Substitutions in an antibody Fv against a Bacteroidota PIN domain protein

The target is a PIN domain-containing protein from unclassified Bacteroidota.

Target sequence: MKLLLDTQAFIWFSENDKSLSQKIKNEIEDTDNLIMVSIASLWEMTIKMGLGKLKLSCDIEKMIEKLYQNGFELLTILPDHLIKLSTLNLFHRNPFDRIIISQGLYENIRIISSDPIFDEYGVRRVWY

Starting Fv, with heavy (HC) and light (LC) chains each numbered sequentially: VH: QVQLQQSGADLVRPGASVKLSCTASGFIYTSYLIHWVKQRPEQGLEWIGRIIIGRGAAKYAPKFQDKATLTADTSSNTAYLQLSSLTSEDTAVYYCGRISPGDSWGQGTTLTVSS VL: DIVMTQSQKLMSTSVGDRVSITCKASQIVGRYLAWYQQKPGQSPKPLIYLAKYRFTGVPDRFTGSGSGTDFTLTINNVQSDDLADYFCLQDWTARLTFGAGTKLELK

This is the structural model for those sequences.
């Protein structure tokens, strides 16, 4: 099945962080699952790294290489995603989360995210 | 842009095994989800399976589960398709490909199984 | 597995014509459908991804449409260089499936 990672889930997976449970790691590594990461997540990470608010083990170029080496797909932003975004209630202010949510709703794809605010938007959130 | 270079044509006898290669180049961002596809004359394309080169993780179509073995060498960005217990039905052109935005297909490897 | 059906195996046309090649999925694949062109002795050439977007270098006369289960590749102003096999591919699932192909030839 197709699964979309939010930014934090992608970071935790890439850094082998304990905040990502073994059960979620197994879902991401399951060869029956097609894992997607939004270009919006890479955009958010680039901004935060440039501001010194996010410290990773490698630069953004290497993170992109890891994305592909793990067999993940990069989900680009399409006009239809923005149209969907325009219909979303403003349950929180993070613009990157909101575009990721709109992509999940439009594509009918489950989102791996630890943030329960995603539930307010009606996405199919996966977290154990 | 990813470029895929496949190994050359091969002529083998029934019952033997063969290992076909597919080497990726031209892109430093490349993690390869490499697909393998079989095409016999007058027949359509059949998906054999795919491998994630960075992880060595493979998945197969049921028809090829006992015929094909997918492996990879991360250091050389090379994926391999091993075919065992060859028969005349394995005579085909074999393609490797990356399926996603920016698709790239290898030139194909002709395998002939002949007694 | 998701079966991809191209009902037309062979289509005859003339240069300058408009041709529509159809592909039907046995299950909903959303817009995760691609179109490929293949000439004899050559590897498949990508034309359309995500049902409607052209790959770089593909002429504007090639257009894709549809979503869900019903998809169409349209070739406007057919050229002699467009004579080839055309097939669809779904990548909604991890196990890819192809259409059997539609051969385009001149009358």

All structures and binding outcomes here are computed predictions, not experimental measurements.

The first candidate carries LC R31L in CDR-L1, and computed binding goes up sharply. The arginine lies against target Y106 and forms a salt bridge with target E107. Leucine keeps only the Y106 contact. Elsewhere, LC Y53 gains a hydrogen bond to the target D80 backbone, and HC Y29 loses contact with target E61. A compact hydrophobic residue may let the neighboring loop settle better. This candidate becomes the parent.

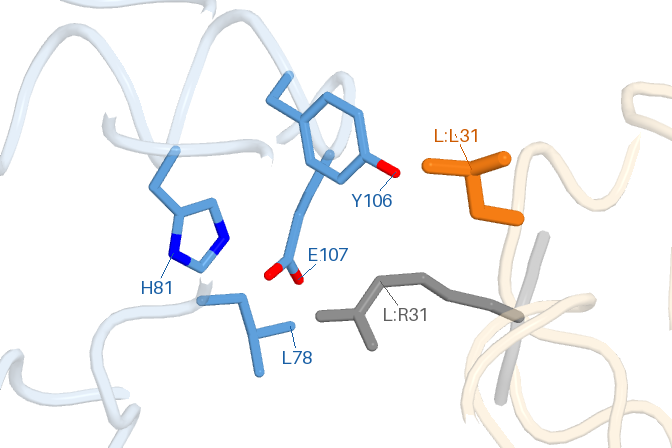
LC R31L, with the old side chain gray, the new one orange, and target L78, H81, Y106 and E107 blue. Dashes in these pictures mark polar contacts in a single prediction; the text counts only contacts that most of the models share.

LC D91E, in CDR-L3, is strongly disfavored by the calculation. Both residues hydrogen-bond to target K2 through their backbone, but the adjacent LC W92 loses its contact with target I109. Since the charge is unchanged, the extra methylene may be disturbing the loop. The parent keeps aspartate.

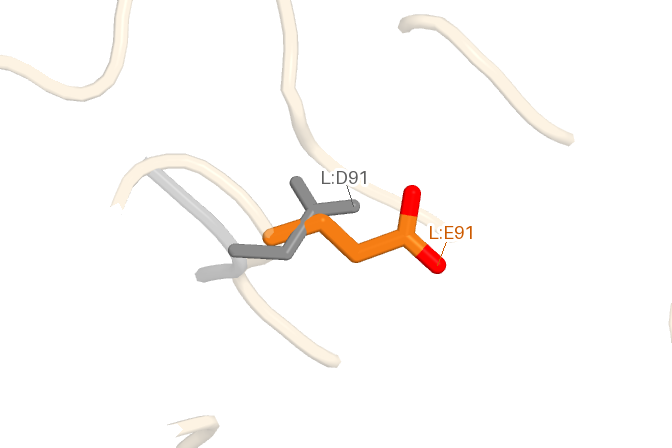
LC D91E, with no target residue close enough to be drawn.

With LC Y53F in CDR-L2, the Fv is much less likely to bind, by the model. The tyrosine rests on target L78 and hydrogen-bonds to both the backbone and side chain of target D80. Phenylalanine lacks the hydroxyl, which probably anchors this loop, although the candidate cannot be placed reliably on the target. Tyrosine stays.

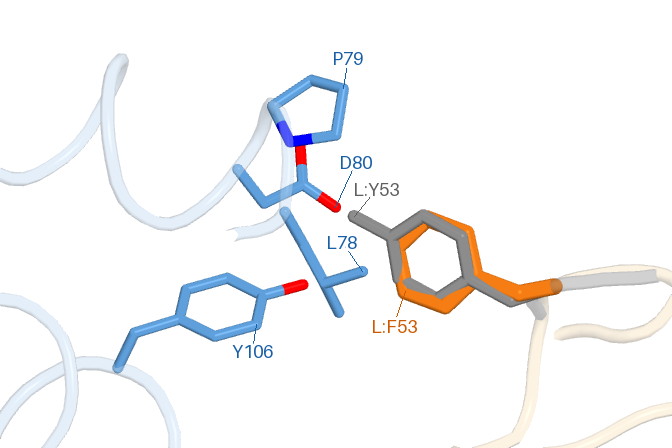
LC Y53F beside target L78, P79, D80 and Y106.

HC S31N/LC W92F is expected to reduce affinity greatly and is dropped. In the parent, HC S31 only grazes target Y68, while LC W92 lies against target K2 and I109. The smaller ring may cover that surface less well, but the new binding mode is uncertain and neither substitution is tested alone.

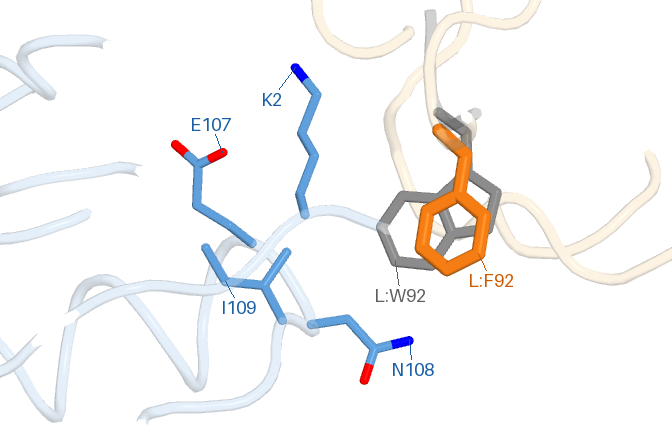
LC W92F near target K2, E107, N108 and I109.

For HC I52V/LC L31R, computed binding goes down steeply. Valine keeps the isoleucine's contact with target G71. The restored arginine still touches target Y106 and regains its salt bridge with E107, while LC Y53 loses its bond to the target D80 backbone. This mirrors the first candidate, so the arginine could account for the decline: a salt bridge may cost more nearby than it contributes. The parent stands.

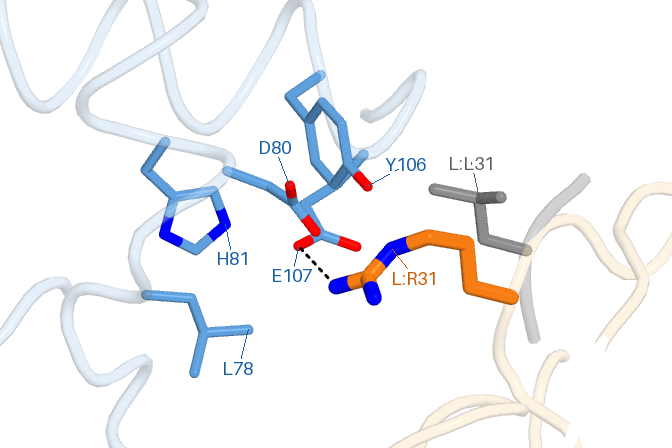
LC L31R among target L78, D80, H81, Y106 and E107.

HC Y32W, in CDR-H1, leaves computed binding about the same. Tyrosine scarcely reaches target Y68, whereas tryptophan lies against Y68 and Q69, and HC K59 adds packing against target D32. The extra contact brings no clear predicted benefit, and the substitution is not kept.

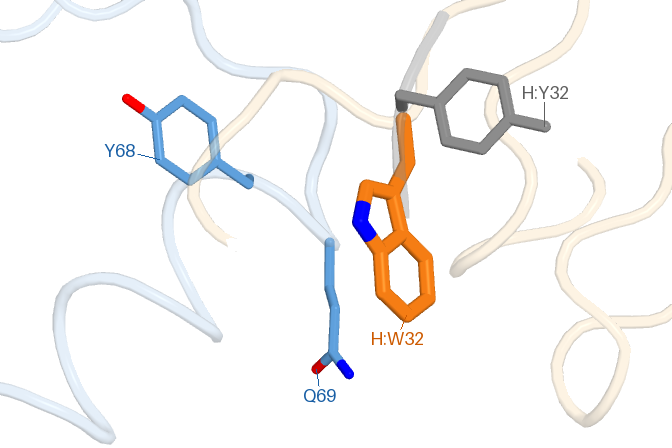
HC Y32W next to target Y68 and Q69.

The calculation strongly disfavors HC Y29F/S100D. In the parent, HC Y29 sits against target E65 and Y68, and HC S100 in CDR-H3 just brushes target E73. The candidate has no dependable modelled position. Removing a hydroxyl near one glutamate or adding negative charge near another could each hurt, and both substitutions are discarded.

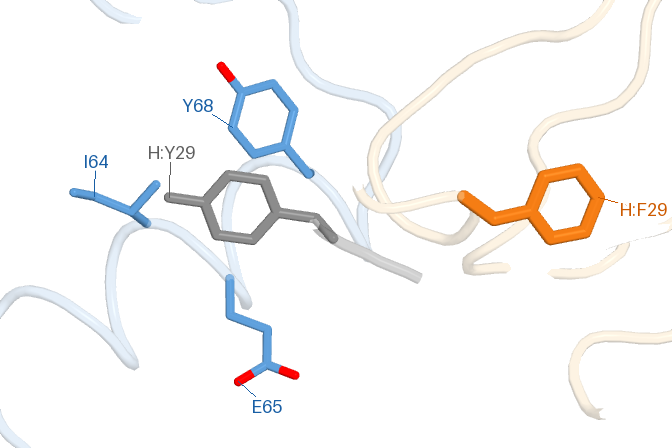
HC Y29F, overlaid on the parent's pose, with target I64, E65 and Y68.

HC R50Y/R55Q, in CDR-H2, makes binding far less likely, by the model. HC R50 hydrogen-bonds to the backbone of target T31, while HC R55 touches target N70 and bonds to its backbone. Long arginine side chains are good donors to backbone carbonyls, and the replacements may miss them. No trustworthy complex emerges to confirm this, and both arginines stay.

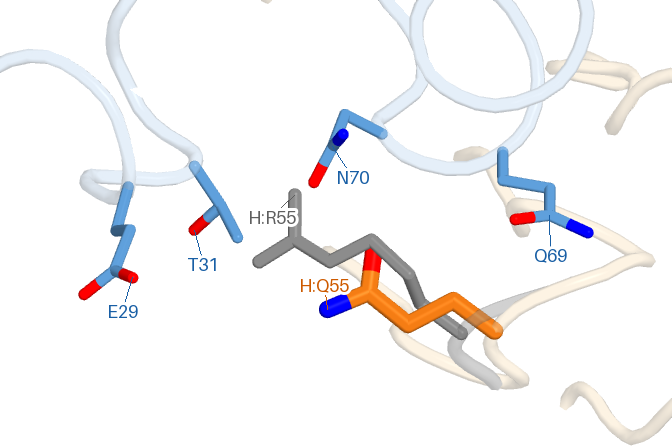
HC R55Q, overlaid on the parent's pose, with target E29, T31, Q69 and N70.

LC Y32H, in CDR-L1, is expected to enhance affinity. Tyrosine contacts target K2, E107 and I109 and hydrogen-bonds to E107. Histidine still lies against K2 and I109, but bonds to K2 and the E107 backbone. LC D91 gains a salt bridge with target K2, LC L50 meets target E107 and HC I52 meets target N70, though LC W92 leaves target I109. The smaller polar ring seems to allow a closer fit around the lysine. This is the new parent.

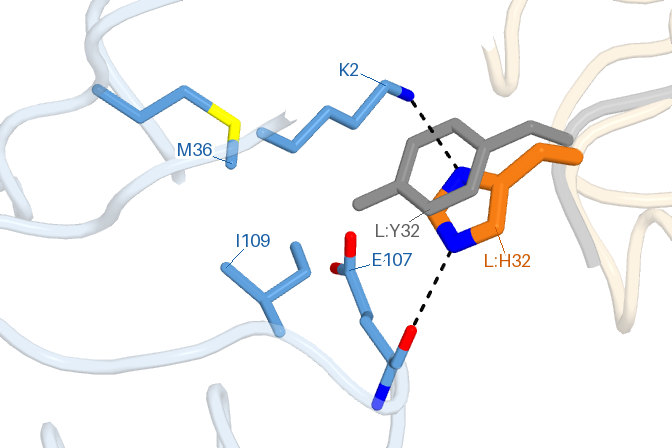
LC Y32H with target K2, M36, E107 and I109.

Computed binding falls a long way with LC L31F/Y53H, so the parent is unchanged. LC L31 touches target Y106, and LC Y53 now covers target L78 and P79 while bonding to D80. Histidine may be too short to keep those bonds, or phenylalanine too bulky beside Y106. The candidate's placement is too uncertain to tell.

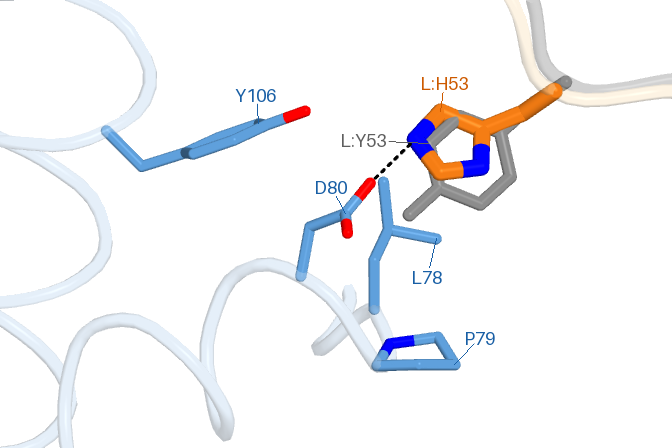
LC Y53H beside target L78, P79, D80 and Y106.

LC L50A, in CDR-L2, is heavily disfavored by the calculation. Leucine presses against target E107, and with alanine the model finds no convincing arrangement of the complex. The leucine probably fills space that a methyl group cannot, and it is retained.

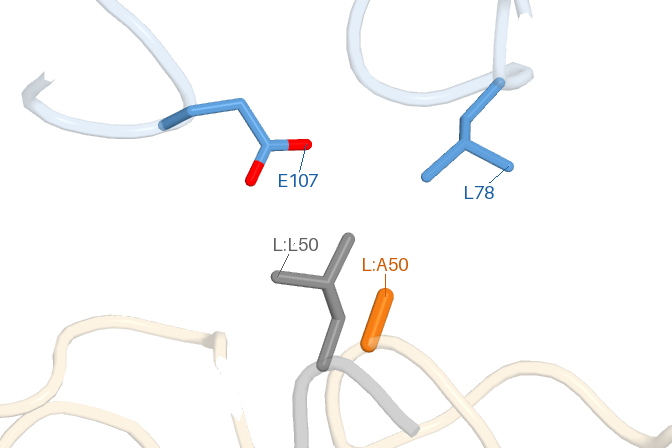
LC L50A near target L78 and E107.

The HC Y32R/P101Q candidate is more likely to bind, by the model. In the current parent, HC Y32 contacts target Y68 and Q69 and shares a backbone-to-backbone hydrogen bond with Y68. Arginine keeps only the Y68 packing. In CDR-H3, proline's contact with target E73 gives way to a hydrogen bond from glutamine to target T76, and elsewhere HC I52 loses target N70. The new bond may outweigh these losses, but the two effects cannot be separated. Both substitutions enter the parent.

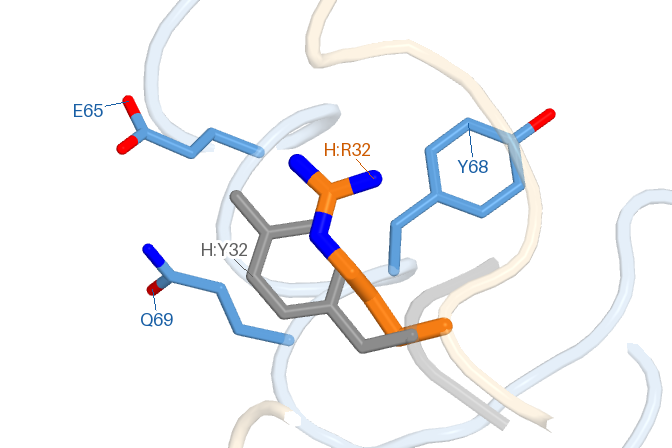
HC Y32R with target E65, Y68 and Q69.

HC I52F, in CDR-H2, is expected to reduce affinity. Either side chain rests on target G71. With phenylalanine, HC A57 reaches target T31, but HC R32 loses target Y68 and LC A94 loses target D32. The bulkier ring may tilt the Fv, so the parent's isoleucine, which stays, appears the better fit.

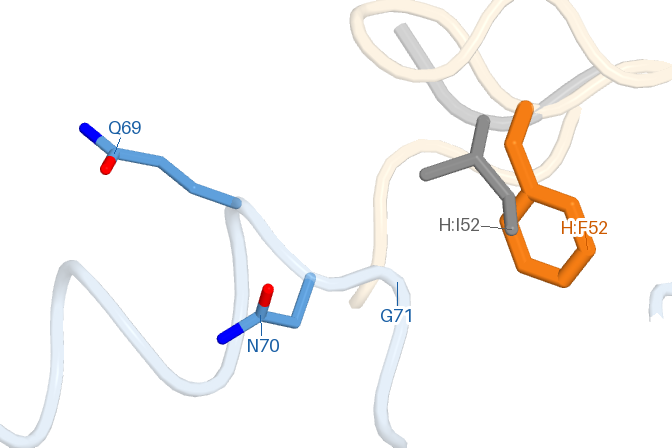
HC I52F facing target Q69, N70 and G71.

The calculation favors HC I28R/K59N. Isoleucine has only a glancing contact with target Y68, whereas arginine forms a salt bridge with target E61. At HC 59, the lysine's salt bridge with target D32 is replaced by asparagine hydrogen bonds to D32 and to the side chain and backbone of target T31, along with packing on T31. HC R55 loses its bond to the target N70 backbone. Either substitution could supply the gain, and the pair is carried forward.

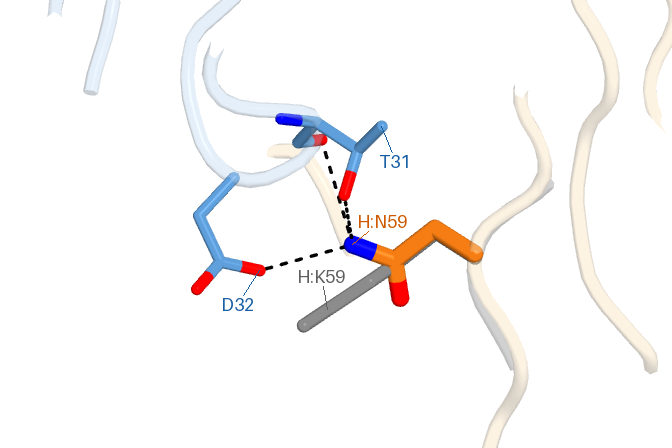
HC K59N next to target T31 and D32.

With HC R50N, computed binding goes down. Arginine bonds to the target T31 backbone, while asparagine, probably too short, makes no lasting contact. HC S100 gains a hydrogen bond to target E73 and LC R95 a salt bridge with target D32, but these apparently do not compensate. The parent keeps arginine.

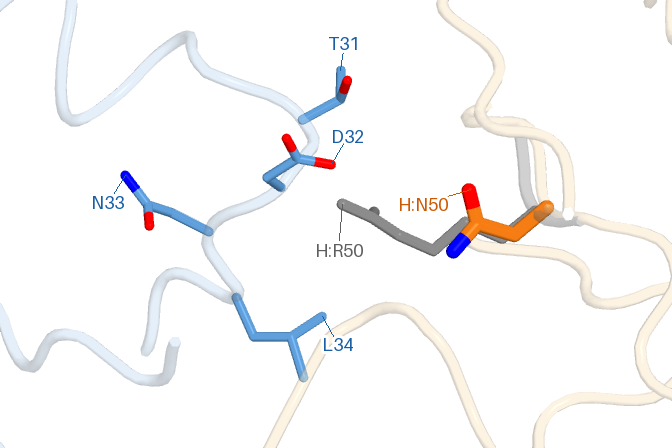
HC R50N near target T31, D32, N33 and L34.

The best design overall carries HC I28R/Y32R/K59N/P101Q and LC R31L/Y32H. By the model, it is far more likely to bind than the starting Fv, and its interface is predicted with confidence.

Final sequence: VH: QVQLQQSGADLVRPGASVKLSCTASGFRYTSRLIHWVKQRPEQGLEWIGRIIIGRGAANYAPKFQDKATLTADTSSNTAYLQLSSLTSEDTAVYYCGRISQGDSWGQGTTLTVSS VL: DIVMTQSQKLMSTSVGDRVSITCKASQIVGLHLAWYQQKPGQSPKPLIYLAKYRFTGVPDRFTGSGSGTDFTLTINNVQSDDLADYFCLQDWTARLTFGAGTKLELK

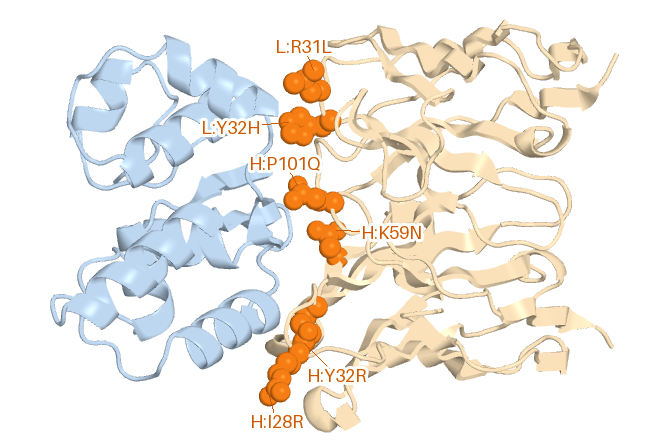
The final complex, with the target pale blue, the Fv pale orange, and side chains that differ from the start as orange spheres.

On the light chain, the predictions favor leucine at LC 31 against target Y106, a small polar ring at LC 32 and a short acid at LC 91 around target K2, and leucine's bulk at LC 50 against target E107. At LC 53 they favor tyrosine, which offers a ring for target L78 and P79 and a hydroxyl for D80.

On the heavy chain, they favor a long hydrogen-bond donor at HC 50 for the target T31 backbone and a moderately sized aliphatic residue at HC 52 over target G71. With support only from paired substitutions, they also favor arginines at HC 28 and 32 facing target E61 and Y68, and amides at HC 59 and 101 facing target T31, D32 and T76. The same caution applies to keeping HC Y29, HC R55 and LC W92.

The predictions argue against arginine at LC 31, lengthening LC D91, removing the LC Y53 hydroxyl, shortening LC L50 or HC R50, and placing phenylalanine at HC 52. An added salt bridge or a larger ring is not enough in itself, and the modelled surface seems to reward side chains sized to let their neighbors make contact too.